Editing a nanobody against a 4-fold beta flower domain protein

A protein surface that mixes greasy, polar and charged side chains poses a chemical problem: a binder must cover the hydrophobic groups while replacing the water it strips from the polar ones. Here that surface belongs to the 4-fold beta flower domain-containing protein of Anaerovorax sp. IOR16, and the binder is a nanobody. All structures and binding outcomes below are computed, not measured.

Target sequence: MTKLWTWSGKFFGYRDGDNLWTYTGNHIGKLKGDIVFDKTGMYIGEIKSEKRLIFHMSHINRTLSPFSPHPRRATISRYSDYPGYAMYAGYKDFDYKKYLE

Starting nanobody: QVQLVESGGGLVQAGGSLRLSCAASGYTSSIFLMGWFRQAPGKEREGVAAMDWDDGETLYADSVKGRFTISRDKGKNTVYLQMDSLKPEDTATYYCAALTRGRGYTSSRHWGQGTQVTVSS

Numbering runs sequentially along each chain, not by an antibody scheme, and edits always refer to the binder. The starting design, which has no reliably predicted binding position, is the current lead. Each candidate is built on the current lead and compared with it.

1. If A50D and D52E are made together in CDR2, binding is likely to be poorer. The pair adds a negative charge and lengthens an acidic side chain. Neither design docks convincingly, so contacts cannot explain the decline, and both edits are dropped.

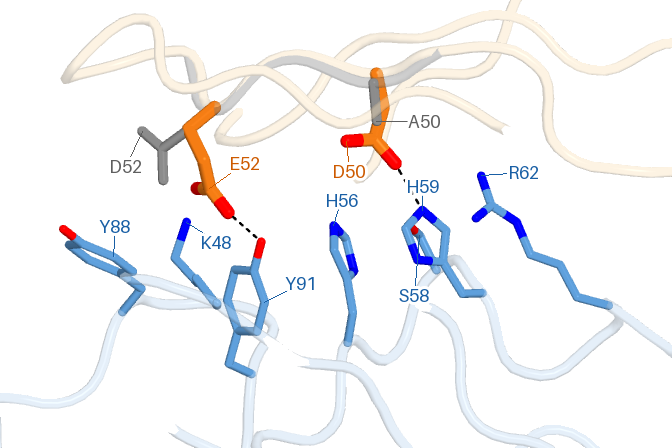
A50D and D52E near target His56, Ser58 and Tyr91, with the old binder laid onto the new pose, old side chains gray, new ones orange and target residues blue. Dashes in these pictures mark polar contacts in a single prediction; the text goes by what most predictions agree on, which may be fewer bonds.

2. The bottom line on T58F is that predicted binding is about the same. An aromatic ring replaces a small polar side chain in CDR2, but the pose remains uncertain. Thr58 stays.

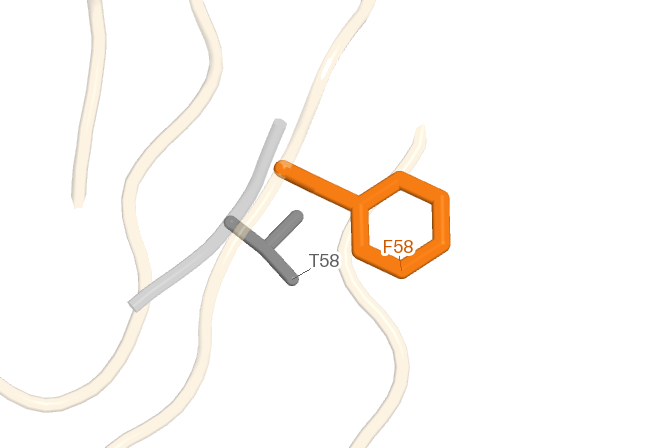
T58F, with no target residue close enough to draw.

3. Applied to this binder, G102L is predicted to benefit binding. A pose now emerges, with CDR3 Leu102 just grazing the target's Lys98. So light a touch explains little; replacing flexible glycine may instead restrict the loop's shape. This candidate becomes the current lead.

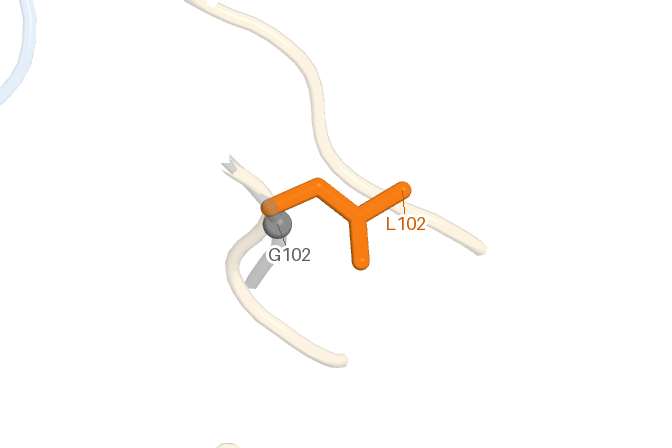
G102L, with no target residue close enough to draw.

4. The candidate carrying L33F and E57S is expected to bind far more strongly than the current lead. In CDR1, Leu33 rests on the target's Met57, whereas Phe33 also reaches Phe55 and Lys92. In CDR2, Ser57 gives up the salt bridge from Glu57 to that lysine. Binder Asp55 loses its bridge too, while framework Gly47 and Tyr60 gain backbone hydrogen bonds to target Ser58 and Gly90. This comparison cannot divide the credit, and both edits carry forward.

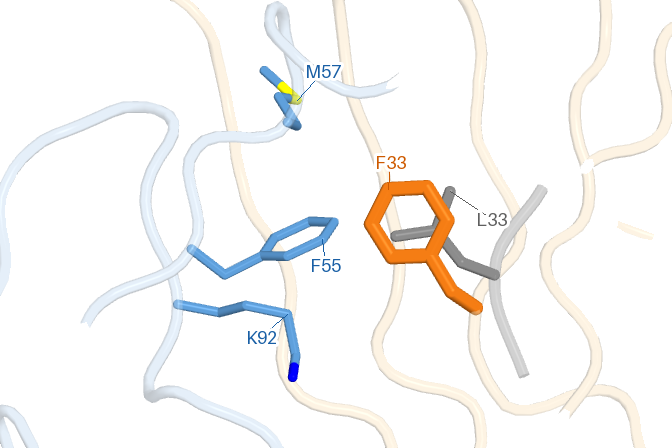
L33F beside target Phe55, Met57 and Lys92.

5. R103S is predicted to sit about level with the current lead. Neither side chain at this CDR3 position holds a steady target contact, which may be why the change is tolerated. A like-charge approach between binder Asp54 and target Asp95 disappears without evident benefit. Arg103 stays.

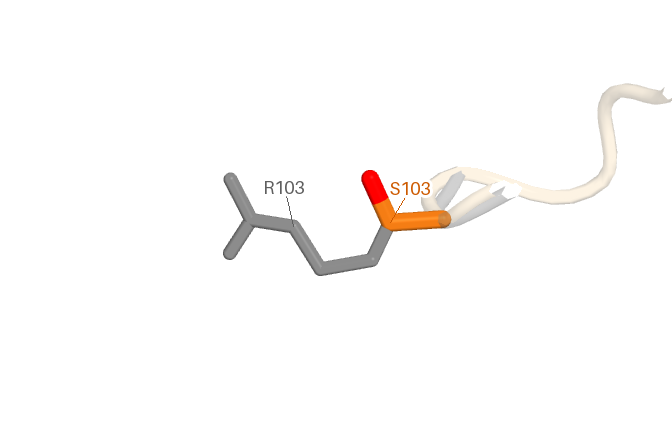
R103S, with no target residue close enough to draw.

6. Bearing F33L, the binder is predicted to bind far less strongly. Leucine touches the target's Phe55 and Met57 but misses Lys92, and the binder's Gly47 loses its hydrogen bond. This reversal isolates position 33, suggesting that the broad ring spans the patch better than a branched chain. Phe33 is kept.

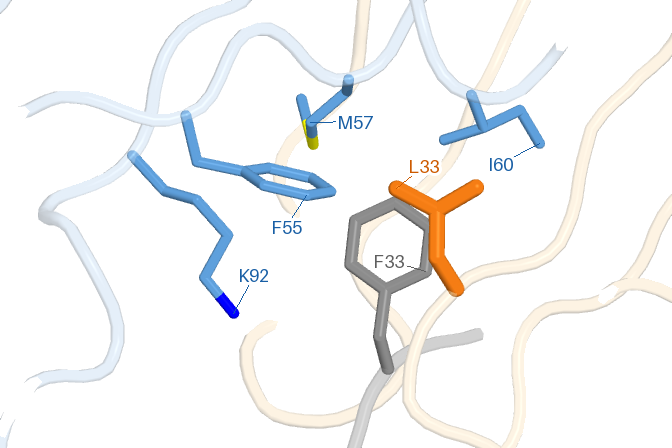
F33L beside target Phe55, Met57, Ile60 and Lys92.

7. If L59S and R109Y are made, binding is likely to be far poorer. In the current lead, CDR2 Leu59 nestles against target Met57, Tyr91 and Lys92. CDR3 Arg109 lies along Met42, Ile60 and Asn61, hydrogen-bonding to Asn61 and the Ile60 backbone. The candidate has no dependable pose. Losing either the greasy contact or arginine's hydrogen-bond donors could be responsible, and neither edit is kept.

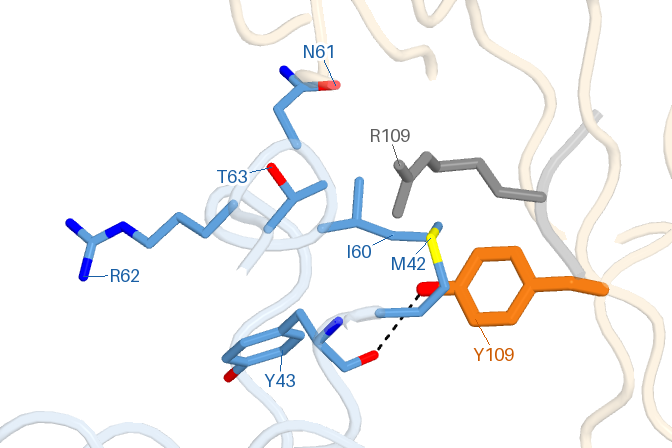
R109Y near target Met42, Ile60 and Asn61.

8. For D52S with L59K, the computed verdict is much poorer binding. Binder Asp52 forms a salt bridge with target Lys92, which Leu59 also touches. The edits remove the acid and put a positive charge near that lysine, plausibly trading attraction for repulsion. Docking becomes uncertain, and the pair is discarded with its separate effects unknown.

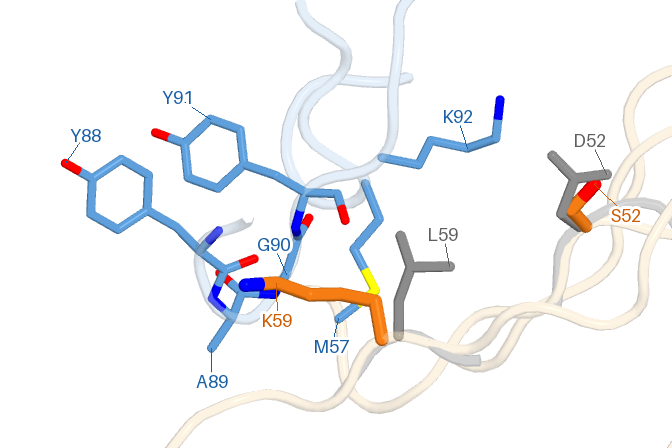
D52S and L59K near target Met57, Tyr91 and Lys92, with the variant laid onto the earlier design's pose.

9. Y105P is predicted to be highly detrimental to binding. CDR3 Tyr105 hydrogen-bonds to target Asn26 and leans on it, on Ile28 in a strand and on Tyr99 in a helix. Proline has neither the reach nor the hydroxyl, and may also distort the loop. No convincing pose remains, so Tyr105 stays.

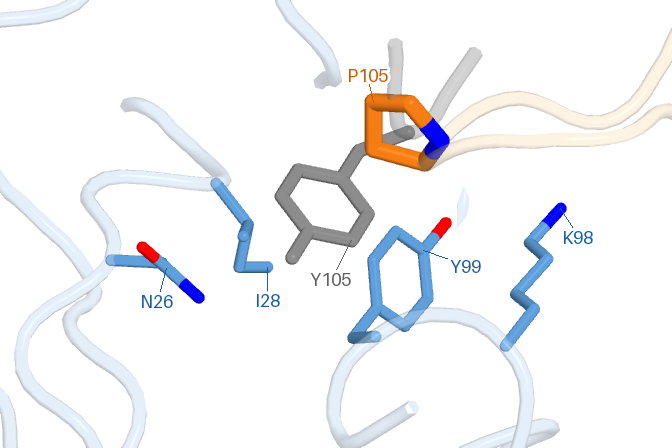
Y105P near target Asn26, Ile28, Lys98 and Tyr99.

10. The R101K candidate is expected to bind far less strongly than the current lead. Lysine preserves this CDR3 position's salt bridge to target Asp95 but loses arginine's packing on Lys98. Hydrogen bonds from binder Tyr60 and Trp111 also vanish. Charge alone appears insufficient, perhaps because arginine's flat guanidinium group helps seat the loop. Arg101 is retained.

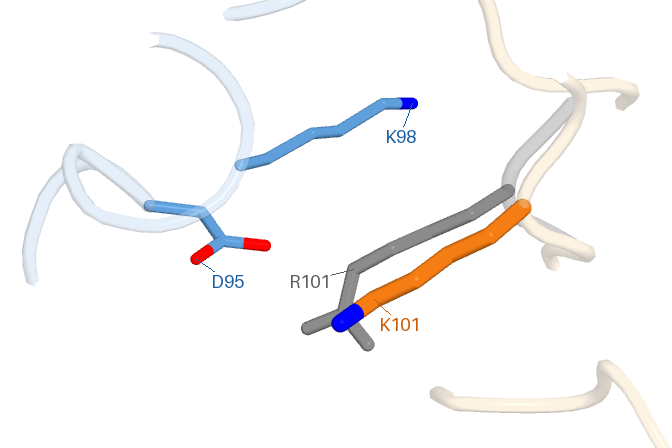
R101K beside target Asp95 and Lys98.

11. Modelling places Y105I far below the current lead. Isoleucine keeps the contact with target Tyr99 but loses Asn26 and Ile28, and the binder's neighbouring Thr106 slips off Lys39. As with proline, the likely shortfall is a long ring with a polar tip. The edit is dropped.

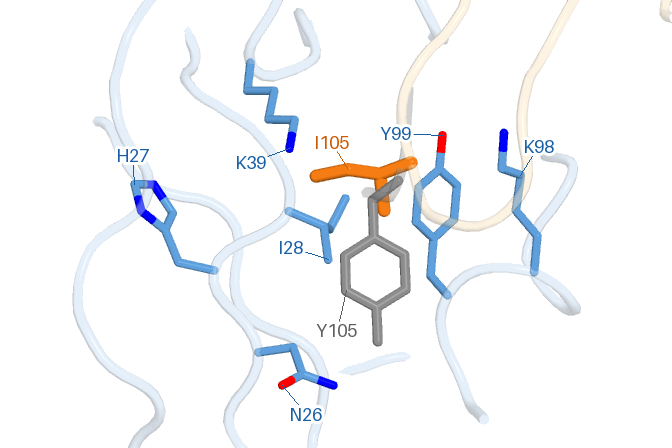
Y105I near target Asn26, Ile28 and Tyr99.

12. With F32L and L99I, the binder's predicted binding is far weaker. CDR1 Phe32 only brushes target Asp95, while CDR3 Leu99 sits against the hydrophobic Met42, Phe55 and Ile60. The candidate no longer docks reliably. Isoleucine's earlier branch point might spoil that fit, but the missing phenyl ring could matter too. Neither edit is kept.

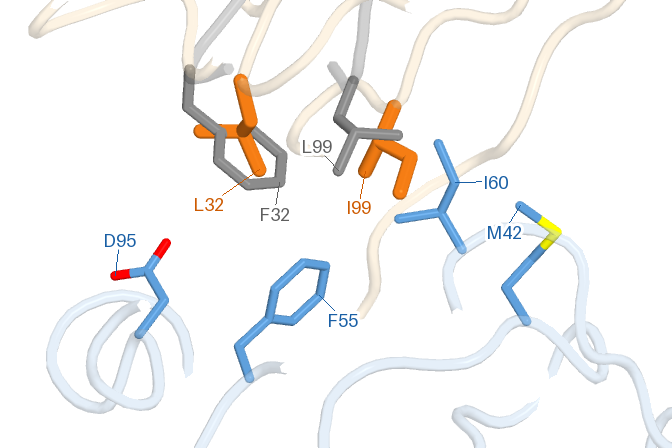
F32L and L99I near target Met42, Phe55, Ile60 and Asp95.

13. If L59Y is made, binding is likely to be poorer. Tyrosine keeps target Met57 but exchanges Tyr91 and Lys92 for His56, Ser58 and Gly90. The binder's Phe33 shifts from Phe55 to Ile60, and its Gly47 loses the backbone hydrogen bond. The larger ring seems to push the interface out of register, so Leu59 stays.

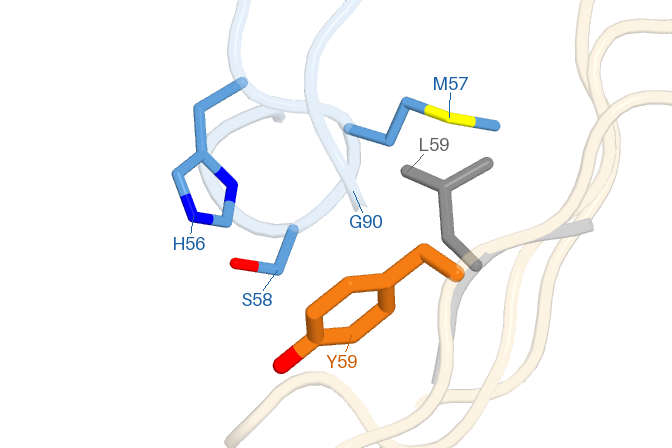
L59Y near target His56, Met57, Ser58 and Gly90, with the old binder laid onto the new pose.

14. The bottom line on R101Y is much poorer predicted binding. Tyrosine is flat but uncharged, so it cannot replace the salt bridge to target Asp95, and the pose becomes unreliable. Together with the lysine result, this suggests a need for both arginine's charge and its shape. Arg101 stays.

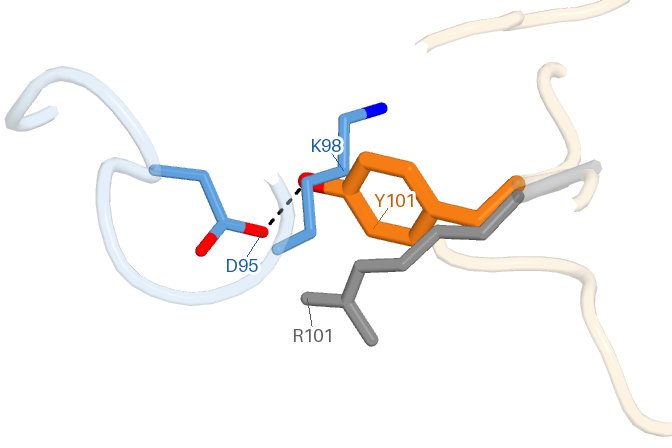
R101Y near target Asp95 and Lys98.

15. Applied together, D52L and Y105L are predicted to harm binding greatly. They remove the acid facing target Lys92 and the phenol contacting Asn26, Ile28 and Tyr99, leaving no trustworthy pose. Earlier results make the loss of Tyr105 a sufficient possible cause, so little is learned about Asp52. Both edits are discarded.

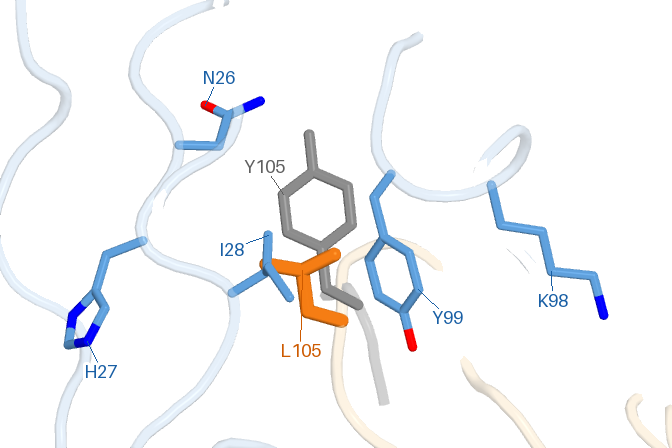
Y105L near target Asn26, Ile28 and Tyr99.

16. The T106E candidate is expected to bind far less strongly than the current lead. CDR3 Thr106 fits against target Asp38, Lys39 and Thr40, with a backbone hydrogen bond to Lys98. Glutamate keeps that bond and adds a salt bridge to Lys39, but loses Asp38. Binder Gly47 and Leu59 also lose their contacts with Ser58 and Tyr91, respectively. A long acid may be awkward so near Asp38, and Thr106 is retained.

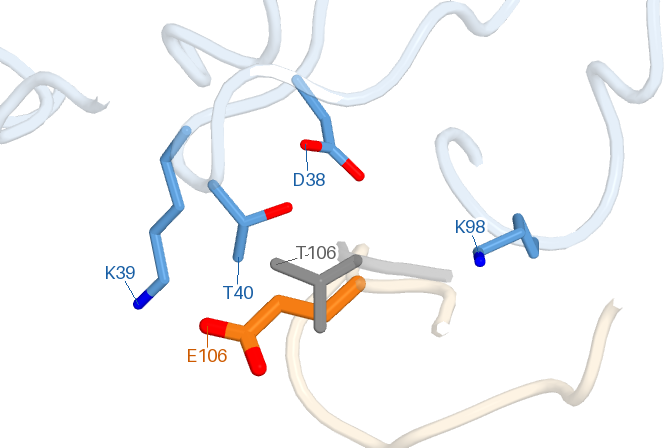
T106E beside target Asp38, Lys39, Thr40 and Lys98.

17. Modelling places T58P above the current lead. Neither threonine nor proline steadily touches the target, so contacts do not explain the gain. Proline may stiffen CDR2 next to the binder's Leu59. The edit is kept.

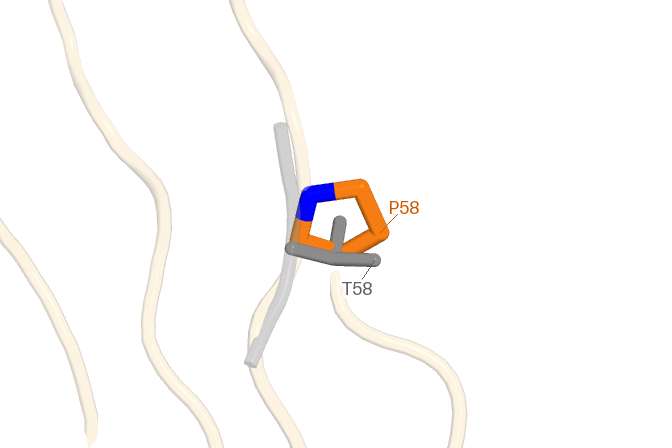
T58P, with no target residue close enough to draw.

This last candidate is the best overall, carrying L33F, E57S, T58P and G102L. It has a confidently modelled interface and is predicted to bind far better than the starting design.

Final nanobody: QVQLVESGGGLVQAGGSLRLSCAASGYTSSIFFMGWFRQAPGKEREGVAAMDWDDGSPLYADSVKGRFTISRDKGKNTVYLQMDSLKPEDTATYYCAALTRLRGYTSSRHWGQGTQVTVSS

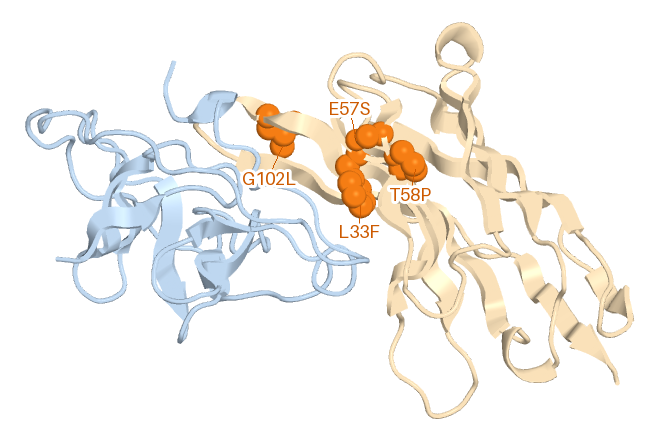
The final complex, with the target pale blue, the binder pale orange and side chains that differ from the start as orange spheres.

For this target, the predictions favor well-fitted hydrophobic side chains on the loops bearing Met42, Phe55, Met57 and Ile60. The binder supplies a phenyl ring at position 33, a leucine at 59 that outperforms tyrosine, and Leu99. Around these, the favored residues are Arg101 facing target Asp95, Tyr105 spanning Asn26, Ile28 and Tyr99, and a compact Thr106 beside Asp38. Binder Asp52 pairs with target Lys92 and Arg109 with Ile60 and Asn61, although these two, like Leu99, are never edited alone. Framework Phe37, Gly47, Tyr60 and Trp111 add packing and hydrogen bonds, while Pro58 and Leu102 may help through loop shape.

The predictions argue against shrinking the rings at 33 and 105, treating lysine as equivalent to arginine at 101, or adding bulk at 59 or a long acid at 106, even when the edit brings new contacts.